The target is a bacterial SCP orthologue domain-containing protein from Actinomycetes.

Target sequence: MSAGIGAPSSVLMPQRGTAAYDRSMPPRRRTDPADGRAALARWQDGADDRATRATAVRFTLEELADVAPGRSVEVRVPPDGAVQAVEGPRHTRGTPPNVVETDPQTWLALAAGELTWDEARAGGRLRASGDRADISHLLPLQAARRR

Starting nanobody binder, numbered sequentially along its chain: QVQLQESGGGLVQAGGSLRLSCAASERLPSNFVVGWFRQGPGKEREFAAAISRSLGDTYYADSVKGRFTISRDNDKNTVYLQMNSLKPDDTAVYYCAAARLRSYSSVPPESEYAYWGQGTQVTVSS

The two are predicted to dock like this:
Amino acid sequence: MSAGIGAPSSVLMPQRGTAAYDRSMPPRRRTDPADGRAALARWQDGADDRATRATAVRFTLEELADVAPGRSVEVRVPPDGAVQAVEGPRHTRGTPPNVVETDPQTWLALAAGELTWDEARAGGRLRASGDRADISHLLPLQAARRR
Amino acid sequence: QVQLQESGGGLVQAGGSLRLSCAASERLPSNFVVGWFRQGPGKEREFAAAISRSLGDTYYADSVKGRFTISRDNDKNTVYLQMNSLKPDDTAVYYCAAARLRSYSSVPPESEYAYWGQGTQVTVSS
Repeated sequence: MSAGIGAPSSVLMPQRGTAAYDRSMPPRRRTDPADGRAALARWQDGADDRATRATAVRFTLEELADVAPGRSVEVRVPPDGAVQAVEGPRHTRGTPPNVVETDPQTWLALAAGELTWDEARAGGRLRASGDRADISHLLPLQAARRR
Repeated sequence: QVQLQESGGGLVQAGGSLRLSCAASERLPSNFVVGWFRQGPGKEREFAAAISRSLGDTYYADSVKGRFTISRDNDKNTVYLQMNSLKPDDTAVYYCAAARLRSYSSVPPESEYAYWGQGTQVTVSS
């Protein structure tokens, strides 16, 4: 008897025989990694146009989800994007969700290591609600370090 | 290298206003602060005001709070210092300067500023 566990549905493509048709939304198309790295580098070099900012935010949120896959924490960076990340139980009905919310410039500064988690919290630039919303141990992101 | 150029200095009567500009020859990195130091006659140079490049946080010496306002136009690589309610004690050479910001809680000490302008004279007469 095969112990073939239906792997957690990869969030790619409709699939027969796994969390059939994955009732969660399909994963959003990833930012092209070359475009994401270029936008992030431009932002670190001082660019602040909306297109560069939005691409850098989406790329770094996708990198967070790659480094720490899971659905226990929602990281929102309006208006540029949001992601679920971090291993752990999903939000259950009747309990507060784990949410990190911040603005694009603050998020990019955190991801790049220009601003610490504690500085962002103390300055009122970031809200983390829920018992397990502290993701400071995942910042800065390796992908945001300059080579 | 980044070059900083001040403008807008001059002679003004007490109670008056001036606006200084500091233009950078190229875009500074996101984690930089740009600001102003001033040196009055016979005094040591002192910090006046600064603004962070990416987040726009502003920093003021106590002696200028409420009277000076710093702002930036990142598209023009320019920082402005609006100086209102000027007093004779504000007479100084004003230097634009830029440094890497190591913490958003405070400006770097003067010794960490890597780029300096030539200075512009502000004279406030009685």

All structures and binding effects described here come from prediction rather than measurement.

## Asparagine at 28

The binder's Leu28, in CDR1, only grazes target Asp45 and Gly46. Does Leu28Asn weaken or strengthen predicted binding?

It weakens it greatly, and no reliable pose emerges. So little contact cannot explain the loss; leucine may instead support the loop's shape. The starting design remains the running best.

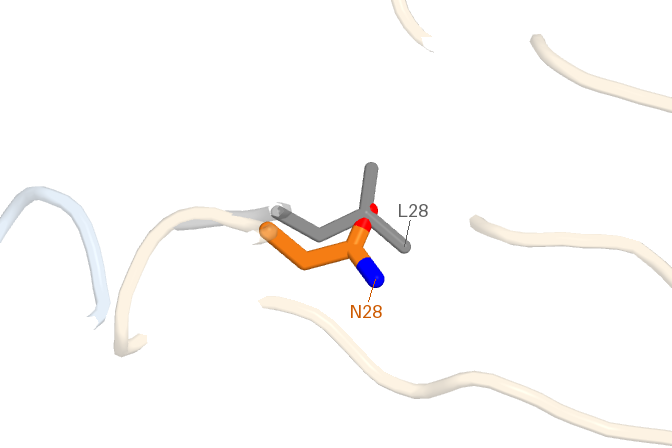
Leu28Asn, with the old side chain gray and the new one orange; target residues, blue in these close-ups, are too distant to appear. Here and below, any dashes link polar atoms that lie close in one sampled model; the text goes by what most predictions agree on, which may be fewer bonds.

## Isoleucine at 57

Asp57, in the binder's CDR2, forms a salt bridge with target Arg125. Which direction does predicted binding move with Asp57Ile?

Upward, making this the running best. Ile57 rests against Arg125, and new hydrogen bonds join binder Ser30 to target Arg146, Ser54 to target Gln105, and the Leu55 backbone to Arg125. Giving up the charge may let the loop settle more closely.

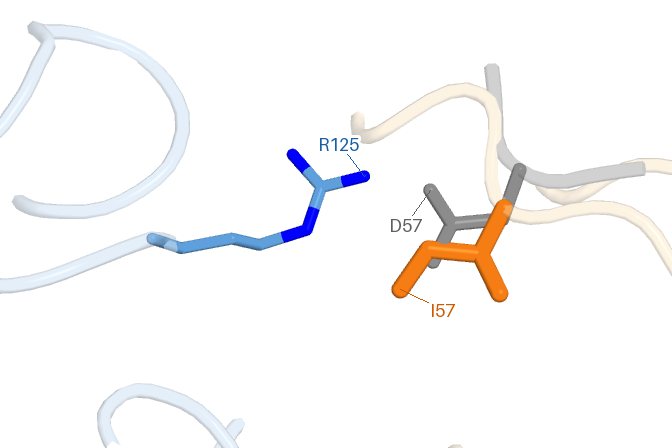
Asp57Ile beside target Arg125.

## Leucine at 29, valine at 54

Binder Pro29 brushes target Gln44, Asp45, Gly46 and Arg146, while Ser54 hydrogen-bonds to target Gln105. Does Pro29Leu + Ser54Val help, hurt or leave predicted binding alone?

It hurts badly, leaving no dependable pose, and the pair is dropped. Losing proline's rigidity or crowding position 54 could be responsible, but their effects cannot be separated.

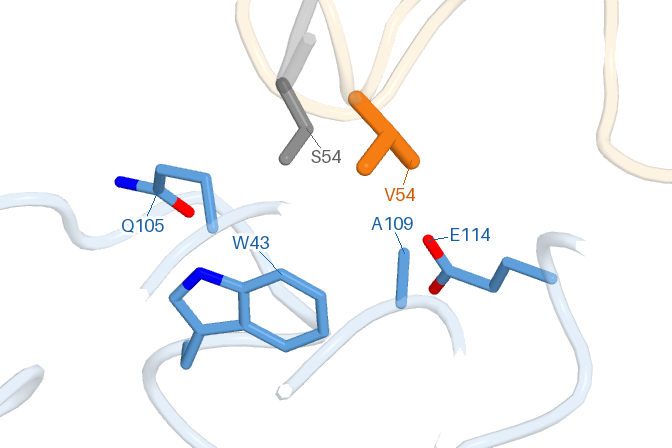
Ser54Val laid onto the earlier pose, with target Trp43, Gln105, Ala109 and Glu114.

## Tryptophan at 32, alanine at 54

Binder Phe32 has no lasting target contact, and Ser54 bonds to target Gln105. What happens to predicted binding when the binder carries Phe32Trp + Ser54Ala?

It improves, and both replacements enter the running best. Trp32 also makes no lasting contact, Ala54 lightly touches target Trp43 and Gln105, and binder Leu55 gains packing on target Ala109. The serine's hydrogen bond appears dispensable, though neither replacement can be credited alone.

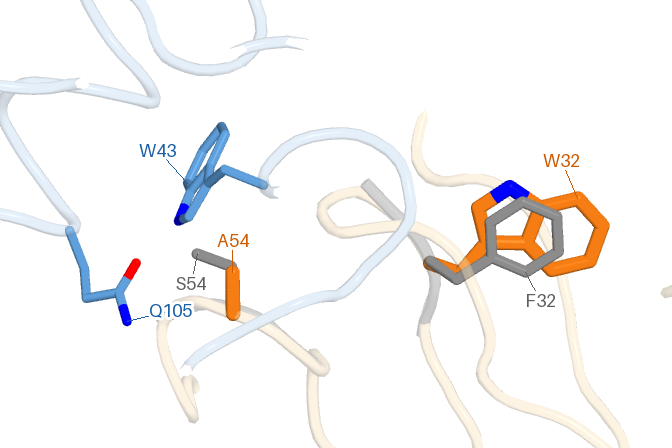
Phe32Trp + Ser54Ala, with target Trp43 and Gln105.

## Asparagine at 30, aspartate at 104

Binder Ser30 lies against target Trp43 and Gln44 and hydrogen-bonds to Gln44's backbone and Glu114. In CDR3, Tyr104 covers target Glu114 and Leu115, and its backbone bonds to Glu119. Is Ser30Asn + Tyr104Asp predicted to give the target a stronger partner than the running best?

No, a far weaker one, without a credible pose, so it is discarded. Asparagine may be too large for serine's place, or aspartate, lacking the ring, may be repelled by the glutamates.

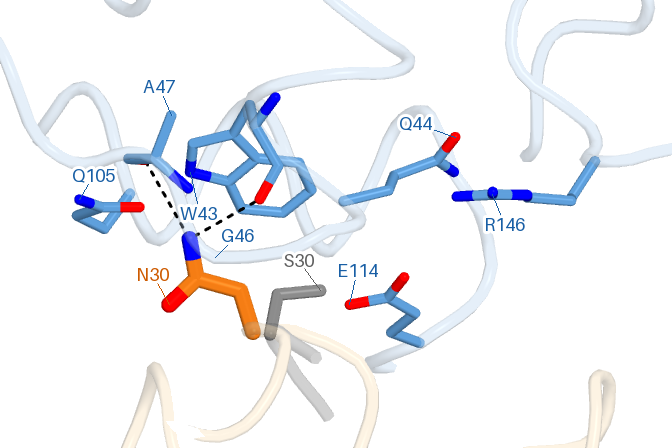
Ser30Asn among target residues including Trp43, Gln44 and Glu114.

## Aspartate at 57

Binder Ile57 leans on target Arg125. What happens to predicted binding if we go with Ile57Asp?

It gets much weaker, with no trustworthy pose, so isoleucine stays. Aspartate made a salt bridge here in the starting design, but now accompanies Trp32 and Ala54. The cost of stripping water from its charge may outweigh the attraction to arginine.

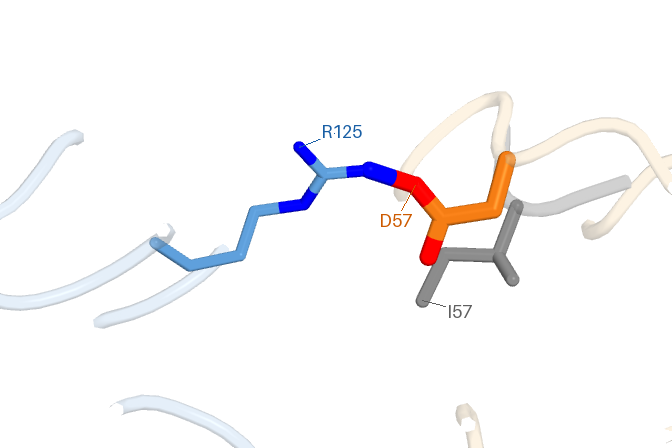
Ile57Asp beside target Arg125.

## Valine at 28, aspartate at 29

Binder Leu28 and Pro29 both skim target Asp45 and Gly46, and Pro29 also skims Gln44. Does Leu28Val + Pro29Asp weaken or strengthen modelled binding?

It weakens it sharply; no convincing pose is found and neither is kept. Either could disturb CDR1's shape, and Asp29 would also bring negative charge near Asp45.

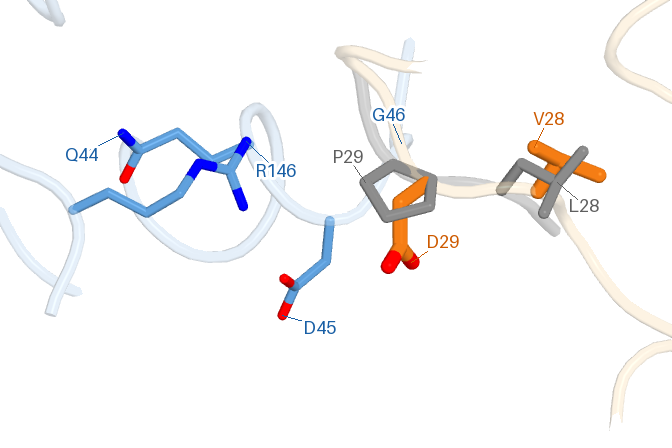
Leu28Val + Pro29Asp laid onto the earlier pose, with target Gln44, Asp45, Gly46 and Arg146.

## Glutamate at 103

Ser103, in the binder's CDR3, hydrogen-bonds to target Glu119. Which way does predicted binding move with Ser103Glu?

Downward, so serine stays. Glu103 sits close to Glu119, probably trading a well-placed hydrogen bond for repulsion between like charges.

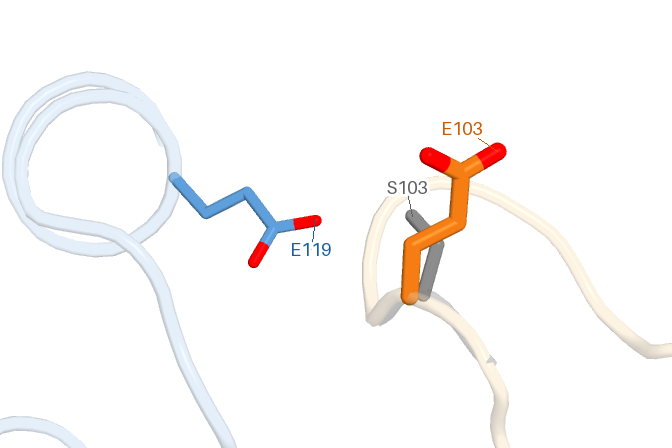
Ser103Glu beside target Glu119.

## Histidine at 53, tyrosine at 55

Binder Arg53 contacts target Gly46 and bonds to its backbone. Leu55 nestles against target Gln105, Ala109, Leu115 and Arg125, with a backbone hydrogen bond to Arg125. Is Arg53His + Leu55Tyr helpful, harmful or neutral in the prediction?

About neutral, and the running best stands. The pose shifts: His53 only brushes target Asp45 and Gly46, while Tyr55 meets target Trp43, Gln44, Leu108, Ala109, Ala112 and Glu114, hydrogen-bonding to Gln44. Binder Ala54, Ile57 and Thr58 gain contacts, while Arg27 and Ser30 lose some. Gains and losses seem to cancel.

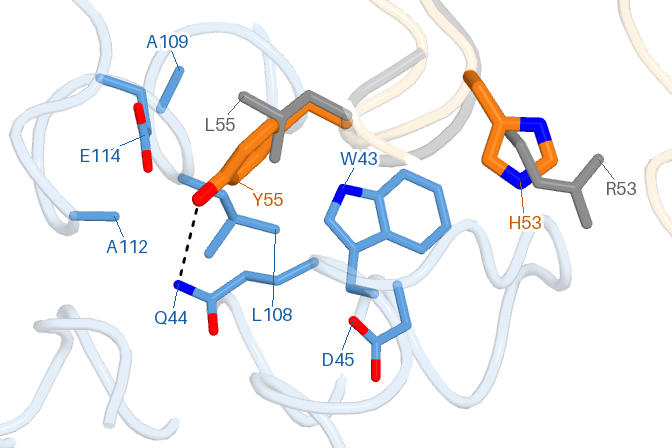
Arg53His + Leu55Tyr, with the old binder laid onto the new pose, near target residues including Trp43, Gln44 and Ala109.

## Threonine at 55

Binder Leu55 fills the space among target Gln105, Ala109, Leu115 and Arg125. What happens to modelled binding when the binder carries Leu55Thr?

It deteriorates severely, with no reliable pose, and leucine is retained. Threonine is probably too short and polar to cover this partly hydrophobic patch.

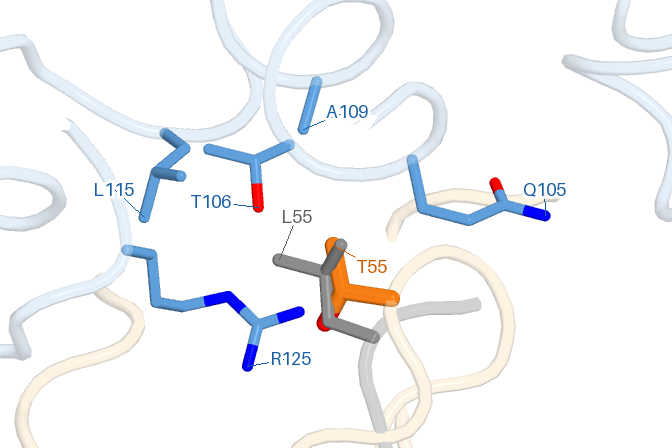
Leu55Thr with target Gln105, Thr106, Ala109, Leu115 and Arg125.

## Asparagine at 103

Binder Ser103 makes its hydrogen bond to target Glu119. Is Ser103Asn expected to give the target a stronger partner than the running best?

No, a weaker one, and it is set aside. Asn103 hardly reaches Glu119; binder Asn31 gains a hydrogen bond to target Arg146, but Arg27 loses contact with target Ala47. Since uncharged asparagine also fares worse, serine's size and geometry probably matter.

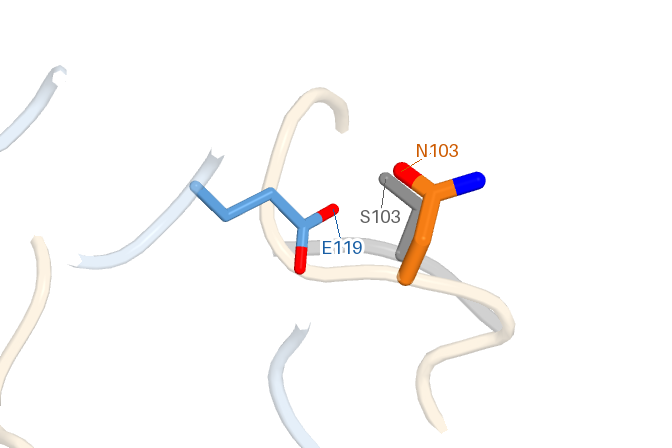
Ser103Asn beside target Glu119.

## Lysine at 55

Binder Leu55 sits against target Ala109 and Leu115, as well as Gln105 and Arg125. What happens to predicted binding if we go with Leu55Lys?

It gets far weaker and no dependable pose remains, so leucine stays. Lysine has the length threonine lacks, but would likely bury a positive charge near Arg125.

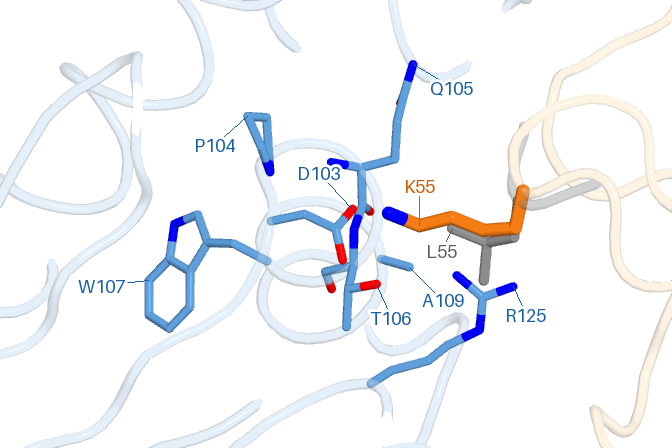
Leu55Lys laid onto the earlier pose, near target residues including Gln105, Ala109 and Arg125.

## Lysine at 28

Binder Leu28 has only glancing contact with target Asp45 and Gly46. Does Leu28Lys weaken or strengthen predicted binding?

It weakens it greatly and is not kept. Lys28 grazes the same two residues and forms no salt bridge with Asp45, so the contacts leave the drop unexplained.

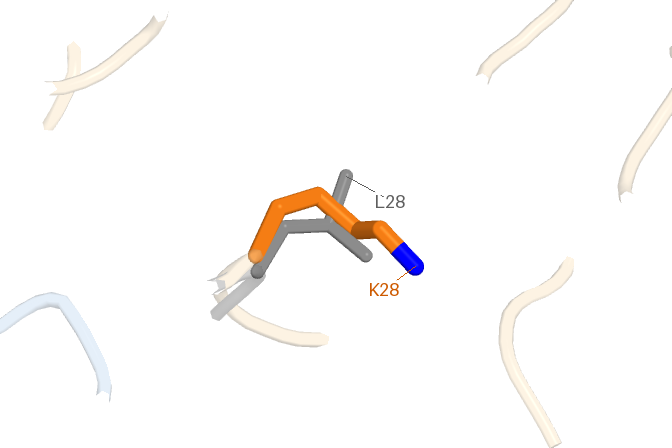
Leu28Lys, with no target residue near enough to draw.

## Threonine at 57

Binder Ile57 rests on target Arg125. Which direction does computed binding move with Ile57Thr?

Upward, and this variant becomes the running best. Thr57 hydrogen-bonds to Arg125. It keeps isoleucine's branched shape and adds a hydroxyl, which may satisfy the arginine without the cost of burying aspartate's charge.

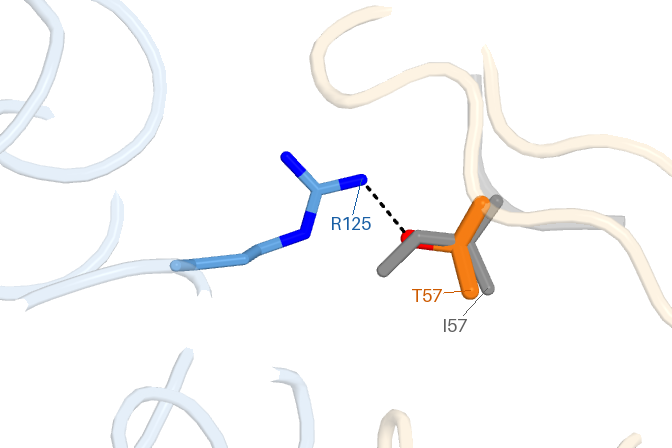
Ile57Thr beside target Arg125.

## Isoleucine at 28

Binder Leu28 just reaches target Asp45 and Gly46. Does Leu28Ile help, hurt or make no difference to predicted binding?

It hurts badly, so leucine remains. Ile28 has no lasting target contact, and the pose shifts. Binder Arg27 loses its hold on target Asp45, Gly46 and Ala47, and binder Arg100 approaches the like-charged target Arg146, although Asn31 and Tyr104 gain hydrogen bonds. Even an isomer does poorly, suggesting that leucine's exact shape positions CDR1.

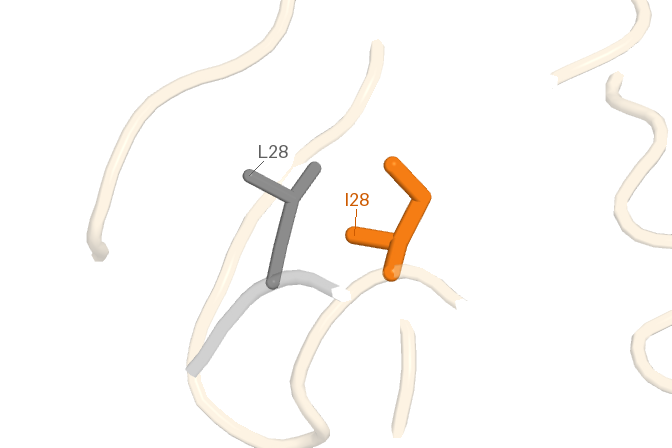
Leu28Ile, with no target residue close enough to show.

## Tyrosine at 53

Binder Arg53 lies against target Gly46 and hydrogen-bonds to its backbone. What happens to predicted binding when the binder carries Arg53Tyr?

It deteriorates sharply, and arginine stays. Tyr53 scarcely touches Gly46, and binder Arg27 loses its contacts with target Asp45, Gly46 and Ala47. The two arginines may secure this loop together. Histidine's tolerance here came with Tyr55 and a different pose, which may have compensated.

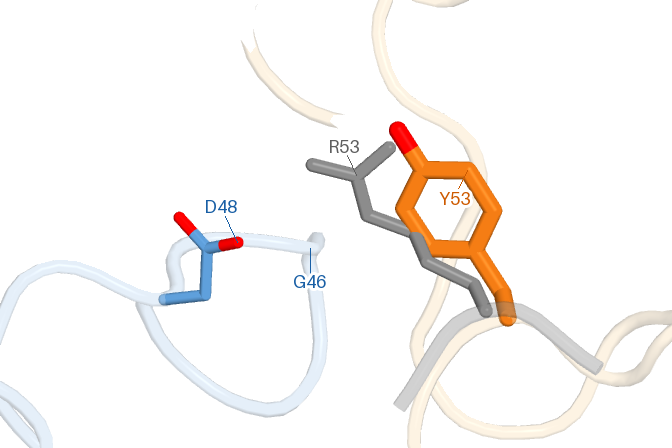
Arg53Tyr with target Gly46 and Asp48.

## Histidine at 105

Ser105, in the binder's CDR3, lightly touches target Glu119. Is Ser105His predicted to give the target a stronger partner than the running best?

No, a much weaker one, and it is dropped. His105 presses on Glu119 and binder Arg53 gains a salt bridge with target Asp48. However, Arg27 loses contacts with target Asp45 and Ala47, and Ser30 loses its bond to target Glu114. The added bulk may nudge CDR1 out of place.

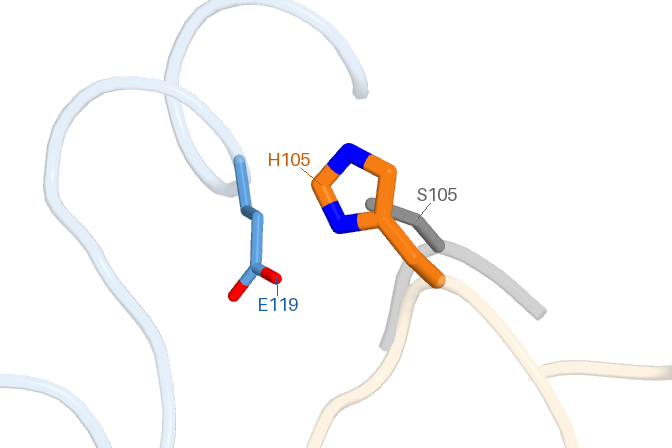
Ser105His beside target Glu119.

## What does this target want from a binder?

The best design overall carries Phe32Trp + Ser54Ala + Asp57Thr. It has a confidently modelled interface and is predicted to bind far better than the starting design.

Final sequence: QVQLQESGGGLVQAGGSLRLSCAASERLPSNWVVGWFRQGPGKEREFAAAISRALGTTYYADSVKGRFTISRDNDKNTVYLQMNSLKPDDTAVYYCAAARLRSYSSVPPESEYAYWGQGTQVTVSS

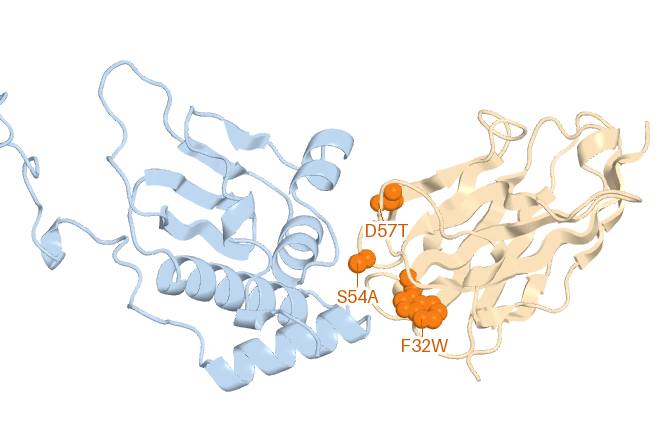
The final complex, with the target pale blue, the binder pale orange and side chains that differ from the start as orange spheres.

In CDR2, the predictions favor hydrophobic Leu55 against target Ala109 and Leu115, and an uncharged residue at 57, best of those tried a threonine bonding to target Arg125. Small Ala54, which packs on target Trp43, is favored together with Trp32.

They also favor keeping the binder's Arg27 and Arg53, which bond to the backbone of target Asp45 and Gly46, and Ser30, which fits against target Trp43, Gln44 and Glu114. In CDR3, they favor Ser103's hydroxyl facing target Glu119 and Tyr104's ring over target Glu114 and Leu115. Ser30 and Tyr104 were only changed together, and Arg27 never, so their individual importance is inferred from contacts.

The predictions disfavor replacing Leu28, despite its slight contact, and likewise threonine or lysine at 55, aspartate at 57, tyrosine at 53, and larger side chains at 103 or 105. A salt bridge alone does not signal a better design: the predictions favor keeping both the CDR1 and CDR2 contacts in place.